User: An isoleucine on a strand of this bacterial cyclase sits right where a minibinder is modelled to dock. What surrounds it?

Target: MPTFDFEFIVNAPLCVVQDFHRDTRALKLLTPPPTVVQLHKIEPLAEGSVSEFTLWVGPLPLKWRAVHHNVGPAGFTDVQESGPAKKWEHTHTFEIVNPESTRILEHIEFEHRRDFWGIVTRILFARPNLFAMFTYRKLVTRLRCTRKTISIHSQQR

Starting binder: MKIINVKDLEKLNMSYDEQYELYKNGEVLSVEKVKDEKGKEVNALVIKYKGKYYLYGESFKSKKRPEFGVYEIPEDL

A model of the two together, with the target as the first chain:
Amino acid sequence: MPTFDFEFIVNAPLCVVQDFHRDTRALKLLTPPPTVVQLHKIEPLAEGSVSEFTLWVGPLPLKWRAVHHNVGPAGFTDVQESGPAKKWEHTHTFEIVNPESTRILEHIEFEHRRDFWGIVTRILFARPNLFAMFTYRKLVTRLRCTRKTISIHSQQR
Amino acid sequence: MKIINVKDLEKLNMSYDEQYELYKNGEVLSVEKVKDEKGKEVNALVIKYKGKYYLYGESFKSKKRPEFGVYEIPEDL
């Protein structure tokens, strides 16, 4: 069973990390170019909330419906209800490092379809491509959360 | 050196929004190592909020079920 794991530390308090992830529109920020994200239905993060979107890999549309489970202060799981994979379950976990630093853990369990889409996902979700995608996500998350933390501290003088 | 086991504390039944309110509006005093509900050492926040003291942090973790919990710290601890 294919899995992928990725983790990093953000120099931001837990609440800043939680706030960044509560806005599921962050998907656009977290998806590296040249992939284009087209949002169709984006509900605020909650148990059972839905995100519907299309990922454009050049002319190829990957339509995706995700449902969120186990939503709480420590993370959530993003489950593909319909889309290009046979199975896609992406769990986000937040761990406290200290008052100003949070560890983010990403865990994906996935399976490829046996049709054309399975060829697509075997290429797109190959480990080097997943690593590149999550490295990009790390940089964006660190930038946004660190910038927010600096802004909060300057307002607290 | 004695590490607090959260099983020895009263776990509060707080919603996500209540936990967020506690963390956002409380005073974070420190980070302490504690044992979670499975006996694993984890970091937890000590928060002062409305005259009471709380531990806030991981209570149970799996790859599919991350959870935080809030525990009231008794005045005599």

Reply: That is target I96. The site extends from its strand across a loop around target P73 to a helix bearing target L14, D19 and R22. All structures and binding changes here are computed by a model, and none is measured. Each mutant is made from the reference, the best design so far, and its replacements carry forward only if it is predicted to do better.

User: If binder mutant F68->R were built, would it beat the starting design?

Reply: Probably not; it is predicted to fall short. Binder F68, on the fourth strand, nestles among target L14, P73, A74 and I96. With arginine, the binder has no reliable placement, plausibly because burying a charge in that nonpolar patch is costly.

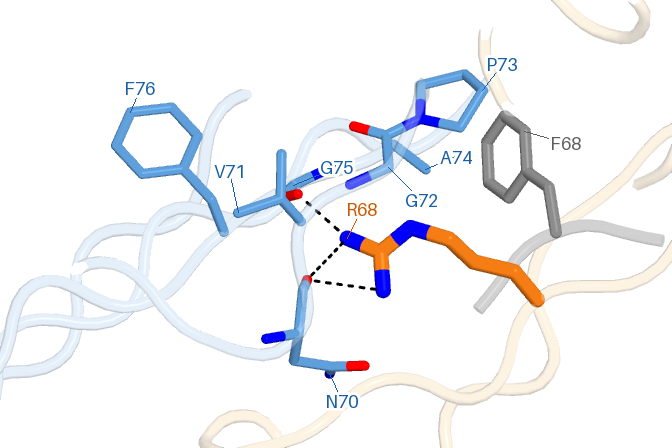
F68->R, with the old side chain gray, the new one orange and target N70 through F76 blue. In every panel, a dashed line is a polar contact in that particular model; the text goes by what most predictions agree on, which may be fewer bonds.

User: What consequence does V28->L + N43->M have for binding?

Reply: Predicted binding becomes much weaker. Binder V28 only grazes target P99, but N43, on the second strand, rests against target I96 and hydrogen-bonds to its backbone. Methionine lacks that amide, a possible cause, though the mutant's pose is uncertain and neither replacement is isolated.

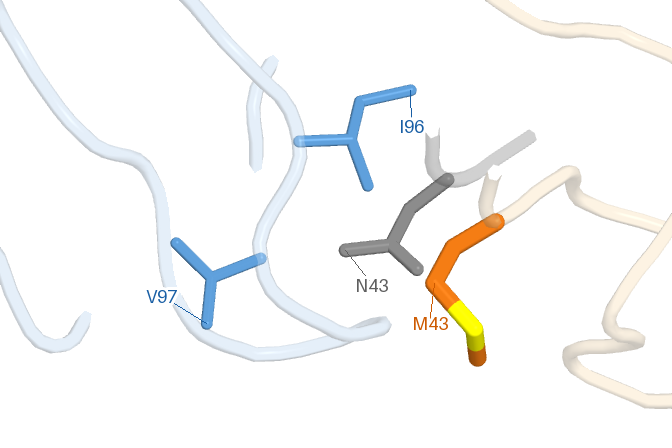
N43->M beside target I96 and V97.

User: Should I expect Y20->K to leave binding intact, or change it?

Reply: Expect a change for the worse. Binder Y20, in the first helix, lies against target D19 and hydrogen-bonds to it. Lysine could in principle pair with that acid, yet no dependable pose emerges, suggesting that opposite charge alone cannot replace the ring and hydroxyl.

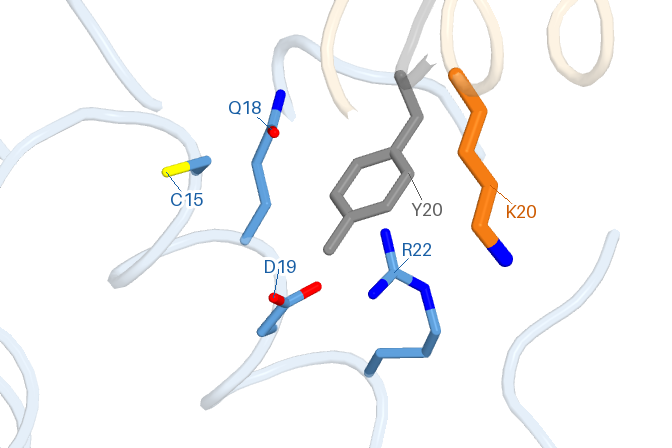
Y20->K with target C15, Q18, D19 and R22.

User: Does Y16->R impair binding?

Reply: Yes, predicted binding is impaired. From the same helix, binder Y16 covers target V71, G72 and P73. Aromatic rings often sit well on proline and glycine, and a flexible, charged arginine may fit less snugly. Its own contacts are unresolved.

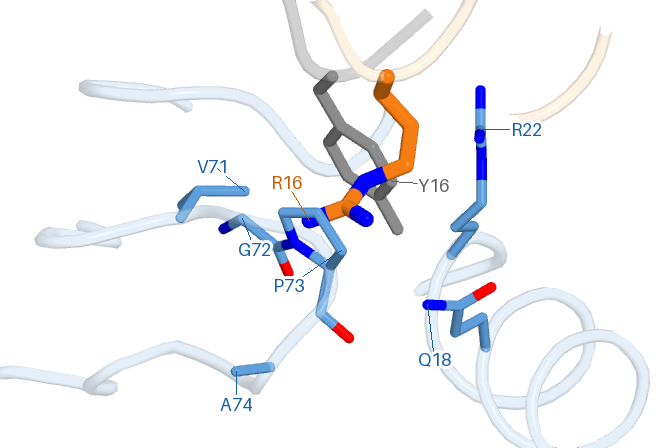
Y16->R, laid onto the reference pose, near target Q18, R22 and V71 through A74.

User: Is I3->L an improvement or a regression?

Reply: Neither; predicted binding is on par, so the reference stays. This binder loop position makes no lasting target contact with either side chain, which fits a neutral exchange of similar residues.

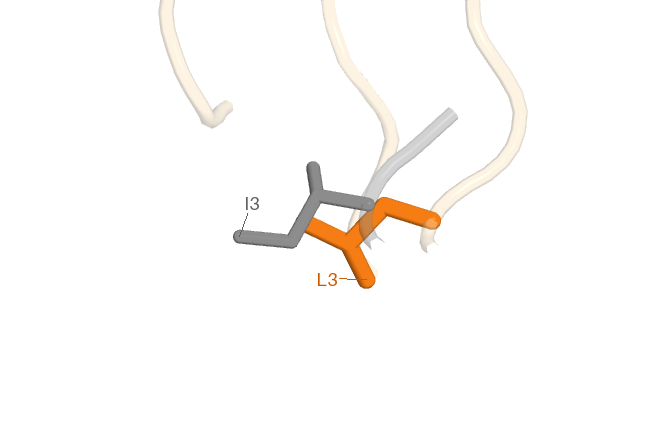
I3->L, with no target residue close enough to draw.

User: Assuming D17->L were built, would it outdo the reference?

Reply: Probably not; it is predicted to fall far short. Binder D17, in the first helix, forms a salt bridge with target R22. Leucine cannot, and the model finds no convincing docking, so that charge pair appears important.

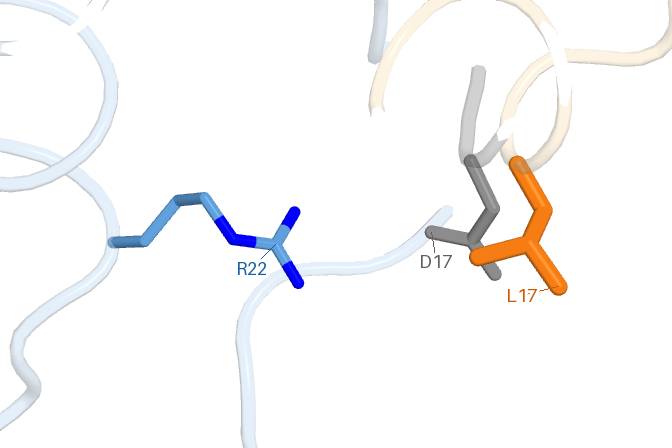
D17->L beside target R22.

User: What does Y16->E + Q19->H do to binding?

Reply: Binding is predicted to weaken. Binder Y16 and Q19 both lean on target P73, and the mutant has no settled pose. Position 16 has now fared poorly with either charge, consistent with a need for its ring, although the histidine may share the blame.

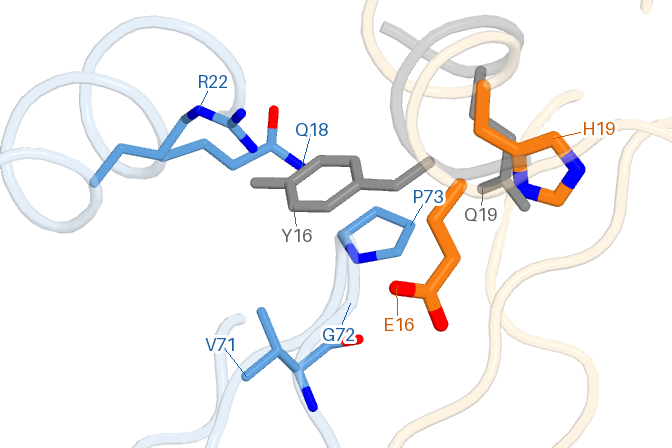
Y16->E + Q19->H with target Q18, R22, V71, G72 and P73.

User: Would D17->L + Q19->N + L45->R + F68->I preserve binding or change it?

Reply: Change it, much for the worse, in the prediction. The binder gives up its salt bridge to target R22, shortens a side chain touching target P73, and both adds a charge and removes a ring beside target I96. No trustworthy pose remains. D17->L is very damaging alone, so this says little about the others.

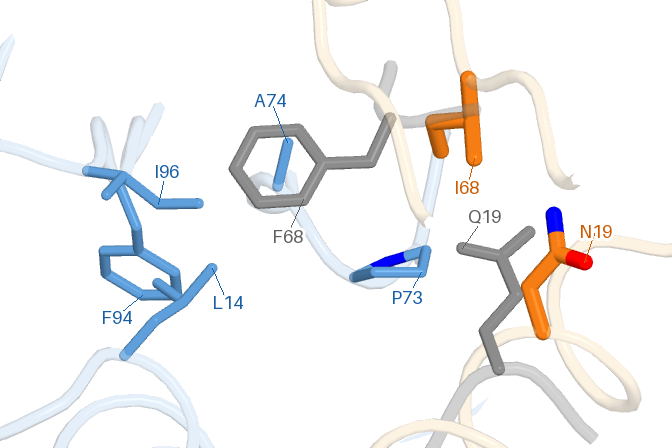
F68->I + Q19->N with target L14, P73, A74, F94 and I96.

User: Does R65->F impair binding?

Reply: No, it improves predicted binding, and this mutant becomes the reference. Binder R65, on the fourth strand, only brushes target N70, whereas phenylalanine packs against it, perhaps because a rigid ring offers a steadier surface. Binder K64 also settles against target E109 and away from the like-charged target K87. Contacts from binder Q19 to target P73 and binder P66 to target G75 lapse.

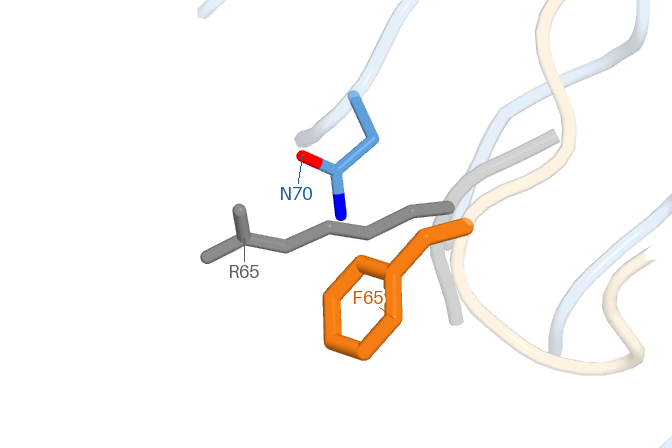
R65->F beside target N70.

User: For binding, is Y23->H + F68->Y a step forward or back?

Reply: A predicted step forward, and both replacements join the reference. Binder Y68 keeps the old ring's packing and adds hydrogen bonds to the backbone of target F94 and I96. In the first helix, binder H23 loses tyrosine's backbone hydrogen bonds to target L14 and C15, but still touches both and reaches target P13. The new hydroxyl at 68 is an appealing explanation, though neither replacement is tested alone.

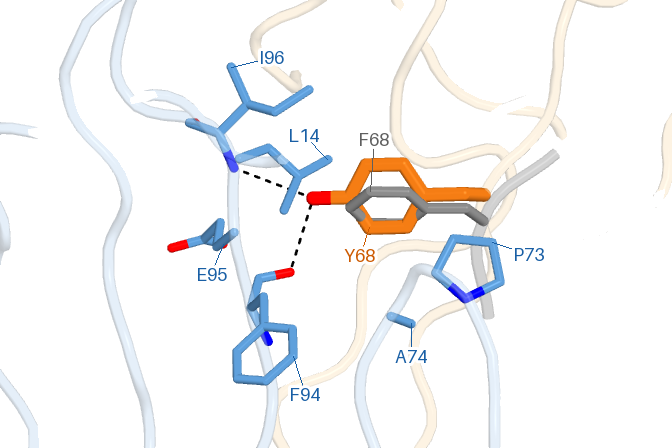
F68->Y among target L14, P73, A74 and F94 through I96.

User: Would a P66->K mutant bind better than the reference?

Reply: Probably not; it is predicted to be far weaker. Binder P66, on the fourth strand, sits against target A74 and T93. Lysine keeps those contacts and forms a salt bridge with target E95, but binder K61 loses its own bridge to that acid. The bridge merely changes hands, while proline's rigidity may be missed.

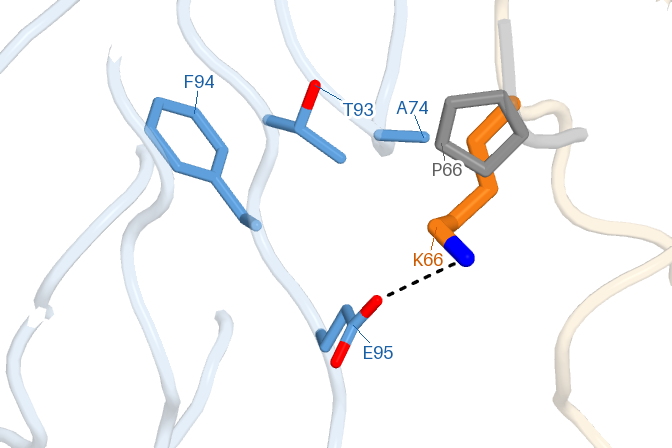
P66->K with target A74, T93, F94 and E95.

User: How does Y16->F + N43->D + K64->L + E67->D affect binding?

Reply: Computed binding becomes much weaker, with no credible pose. Aspartate at 43 cannot donate a hydrogen bond to the backbone of target I96, and leucine at loop position 64 cannot keep the salt bridge with target E109. Binder Y16 also loses its hydroxyl near target R22, while E67 only skims target A74 to begin with. The effects cannot be separated.

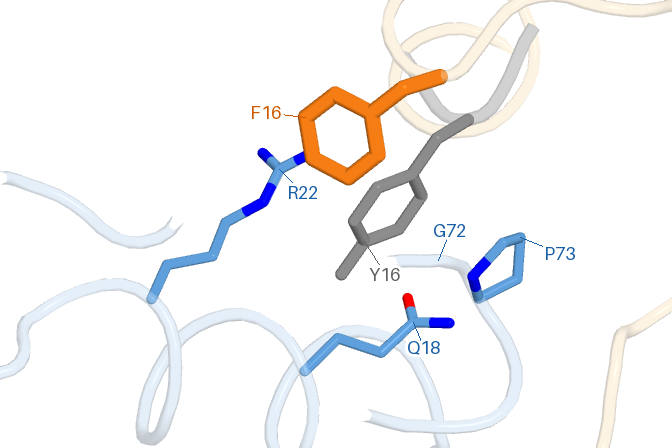
Y16->F, laid onto the reference pose, with target Q18, R22, G72 and P73.

User: Should I expect binding to hold steady or shift with Y16->R + N43->D + L45->E + Y56->V?

Reply: Expect a large shift for the worse. In the reference, binder N43 and L45 meet target I96, Y56 meets target L14, and Y16 spans the target's helix and loop. The mutant docks differently: D43 hydrogen-bonds to target H40, E45 engages target K28 and L39, and R16 and V56 have no steady partners. These new polar contacts apparently cannot make up for the original packing.

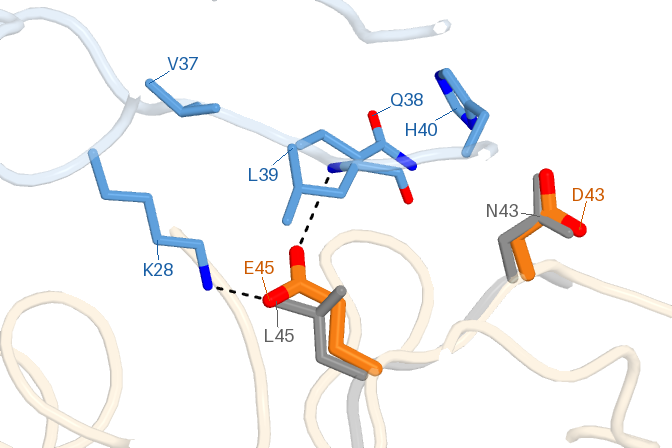
L45->E + N43->D, with the old binder laid onto the new pose, near target K28, L39 and H40.

User: Is binding impaired by Y20->M + N43->L + Y56->F + Y68->L?

Reply: Yes, severely, in the prediction. Binder N43 and Y68 both hydrogen-bond to the target backbone around I96, which leucine side chains cannot do. The other replacements alter residues touching target L14, C15 and D19. The lost hydrogen bonds are a reasonable suspect, but the pose is too uncertain to tell.

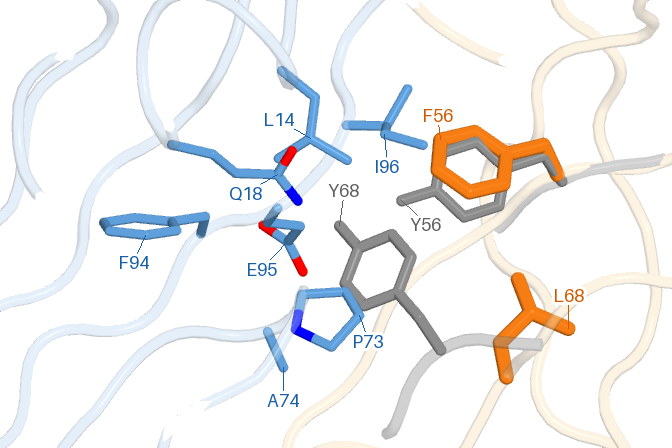
Y68->L + Y56->F, laid onto the reference pose, near target L14, P73, F94 and I96.

User: Is Y20->R + E58->A + K61->N + K64->G an improvement or a regression?

Reply: A large predicted regression. Binder R20 forms a salt bridge with target D19 but crowds the positive target R22. Alanine at 58 removes a like charge near target E95, yet replacing binder K61 and K64 sacrifices bridges to target E95 and E109. Binder Y16 also slips off the target helix. The losses seem to outweigh the gains, and again a positive residue at 20 accompanies a decline.

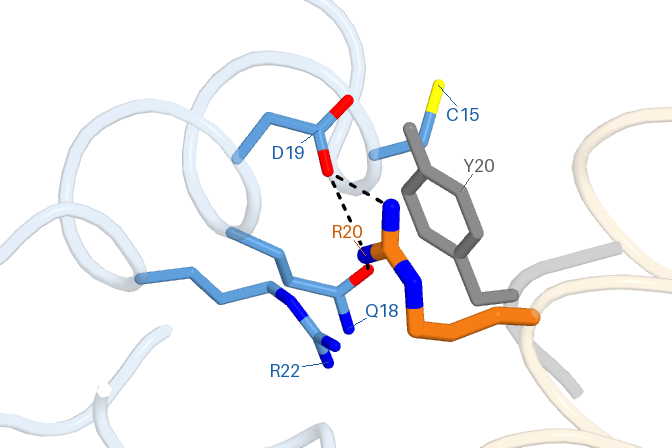
Y20->R with target C15, Q18, D19 and R22.

User: What happens to binding with N13->D + E32->Q + K38->N + F60->K?

Reply: It is predicted to strengthen, making this the reference. These binder loop and strand positions have no steady target contact before or after. Elsewhere, binder F65 spreads onto target A74, G75 and F76, while L45 leaves target P99, and both E58 and K61 disengage from target E95. The benefit may be indirect; contacts at the replaced positions do not explain it.

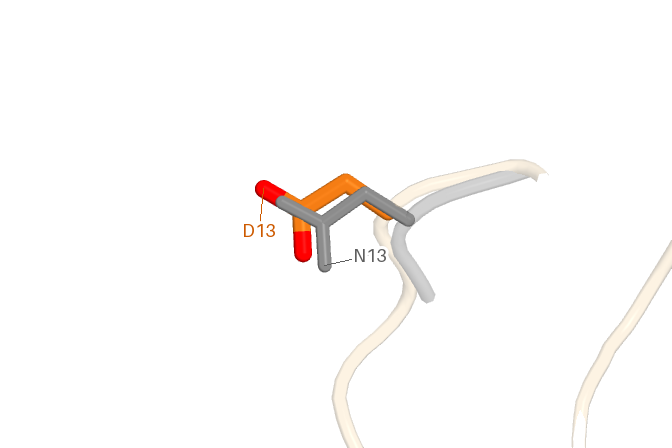
N13->D, with no target residue close enough to draw.

User: If Y56->F were built, would it beat the reference?

Reply: Probably not; modelled binding is weaker. Binder Y56, on the third strand, rests on target L14, whereas phenylalanine meets target P73 instead. New contacts from the binder's first helix do not rescue it. The hydroxyl may help position the ring, although no hydrogen bond to the target is evident.

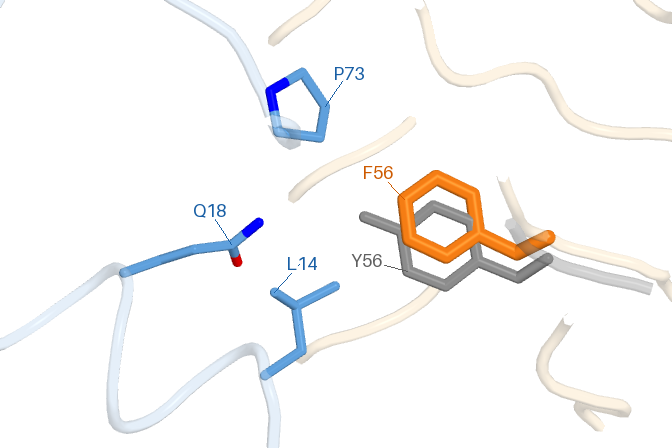
Y56->F with target L14, Q18 and P73.

User: What consequence does Y56->V + P66->M have?

Reply: Predicted binding becomes far weaker. The smaller binder V56 loses target L14 and scarcely reaches target I96, while binder H23 lets go of target L14 and C15. Binder M66 keeps proline's partners and adds target E95. Each position has also suffered from a different single replacement, so either could contribute.

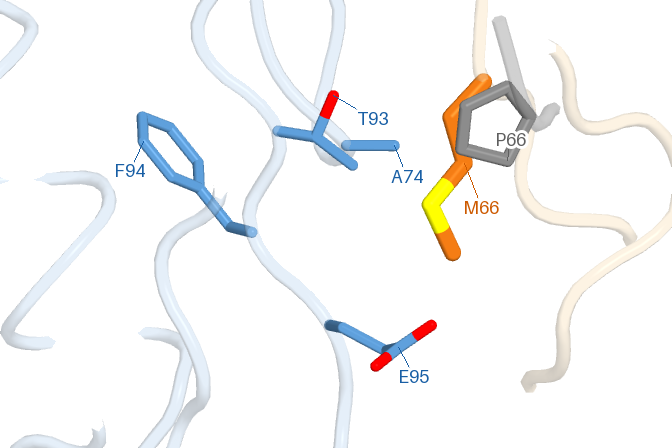
P66->M with target A74, T93, F94 and E95.

User: Which design is best overall?

Reply: The one carrying N13->D + Y23->H + E32->Q + K38->N + F60->K + R65->F + F68->Y. It is predicted to bind far better than the start, with a confidently modelled interface.

Final binder: MKIINVKDLEKLDMSYDEQYELHKNGEVLSVQKVKDENGKEVNALVIKYKGKYYLYGESKKSKKFPEYGVYEIPEDL

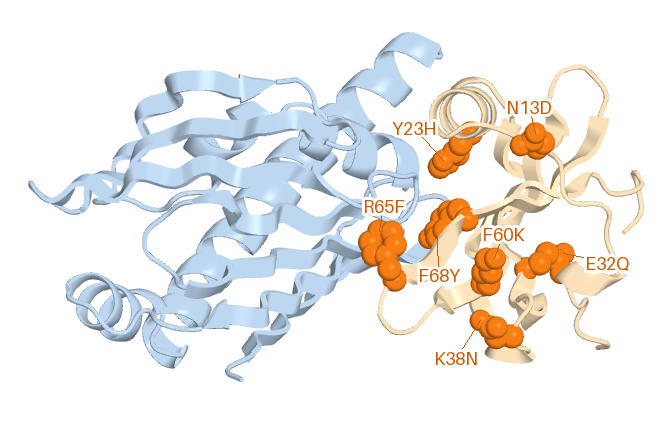
The final complex, with the target pale blue, the binder pale orange and side chains that differ from the start as orange spheres.

User: So what does this target want from a binder?

Reply: The predictions favor ring packing supported by hydrogen bonds to the target backbone. On the binder's fourth strand, that means F65 against target N70 and A74 through F76, a rigid P66 on target A74 and T93, and Y68 between target L14, P73 and I96, bonding to the backbone of target F94 and I96. Nearby, they favor the amide of binder N43 and nonpolar L45 at target I96, though those are only changed in combination, and tyrosine at 56 against target L14.

On the binder's first helix, they favor Y16 over target G72 and P73, acidic D17 opposite target R22, and Y20 at target D19, with H23 accommodated beside target L14 and C15.

They disfavor charges in place of the rings at binder positions 16, 20 and 68, losing the acid at 17, and replacing Y56 or P66. A new salt bridge is no assurance of better predicted binding when existing contacts are lost along with it.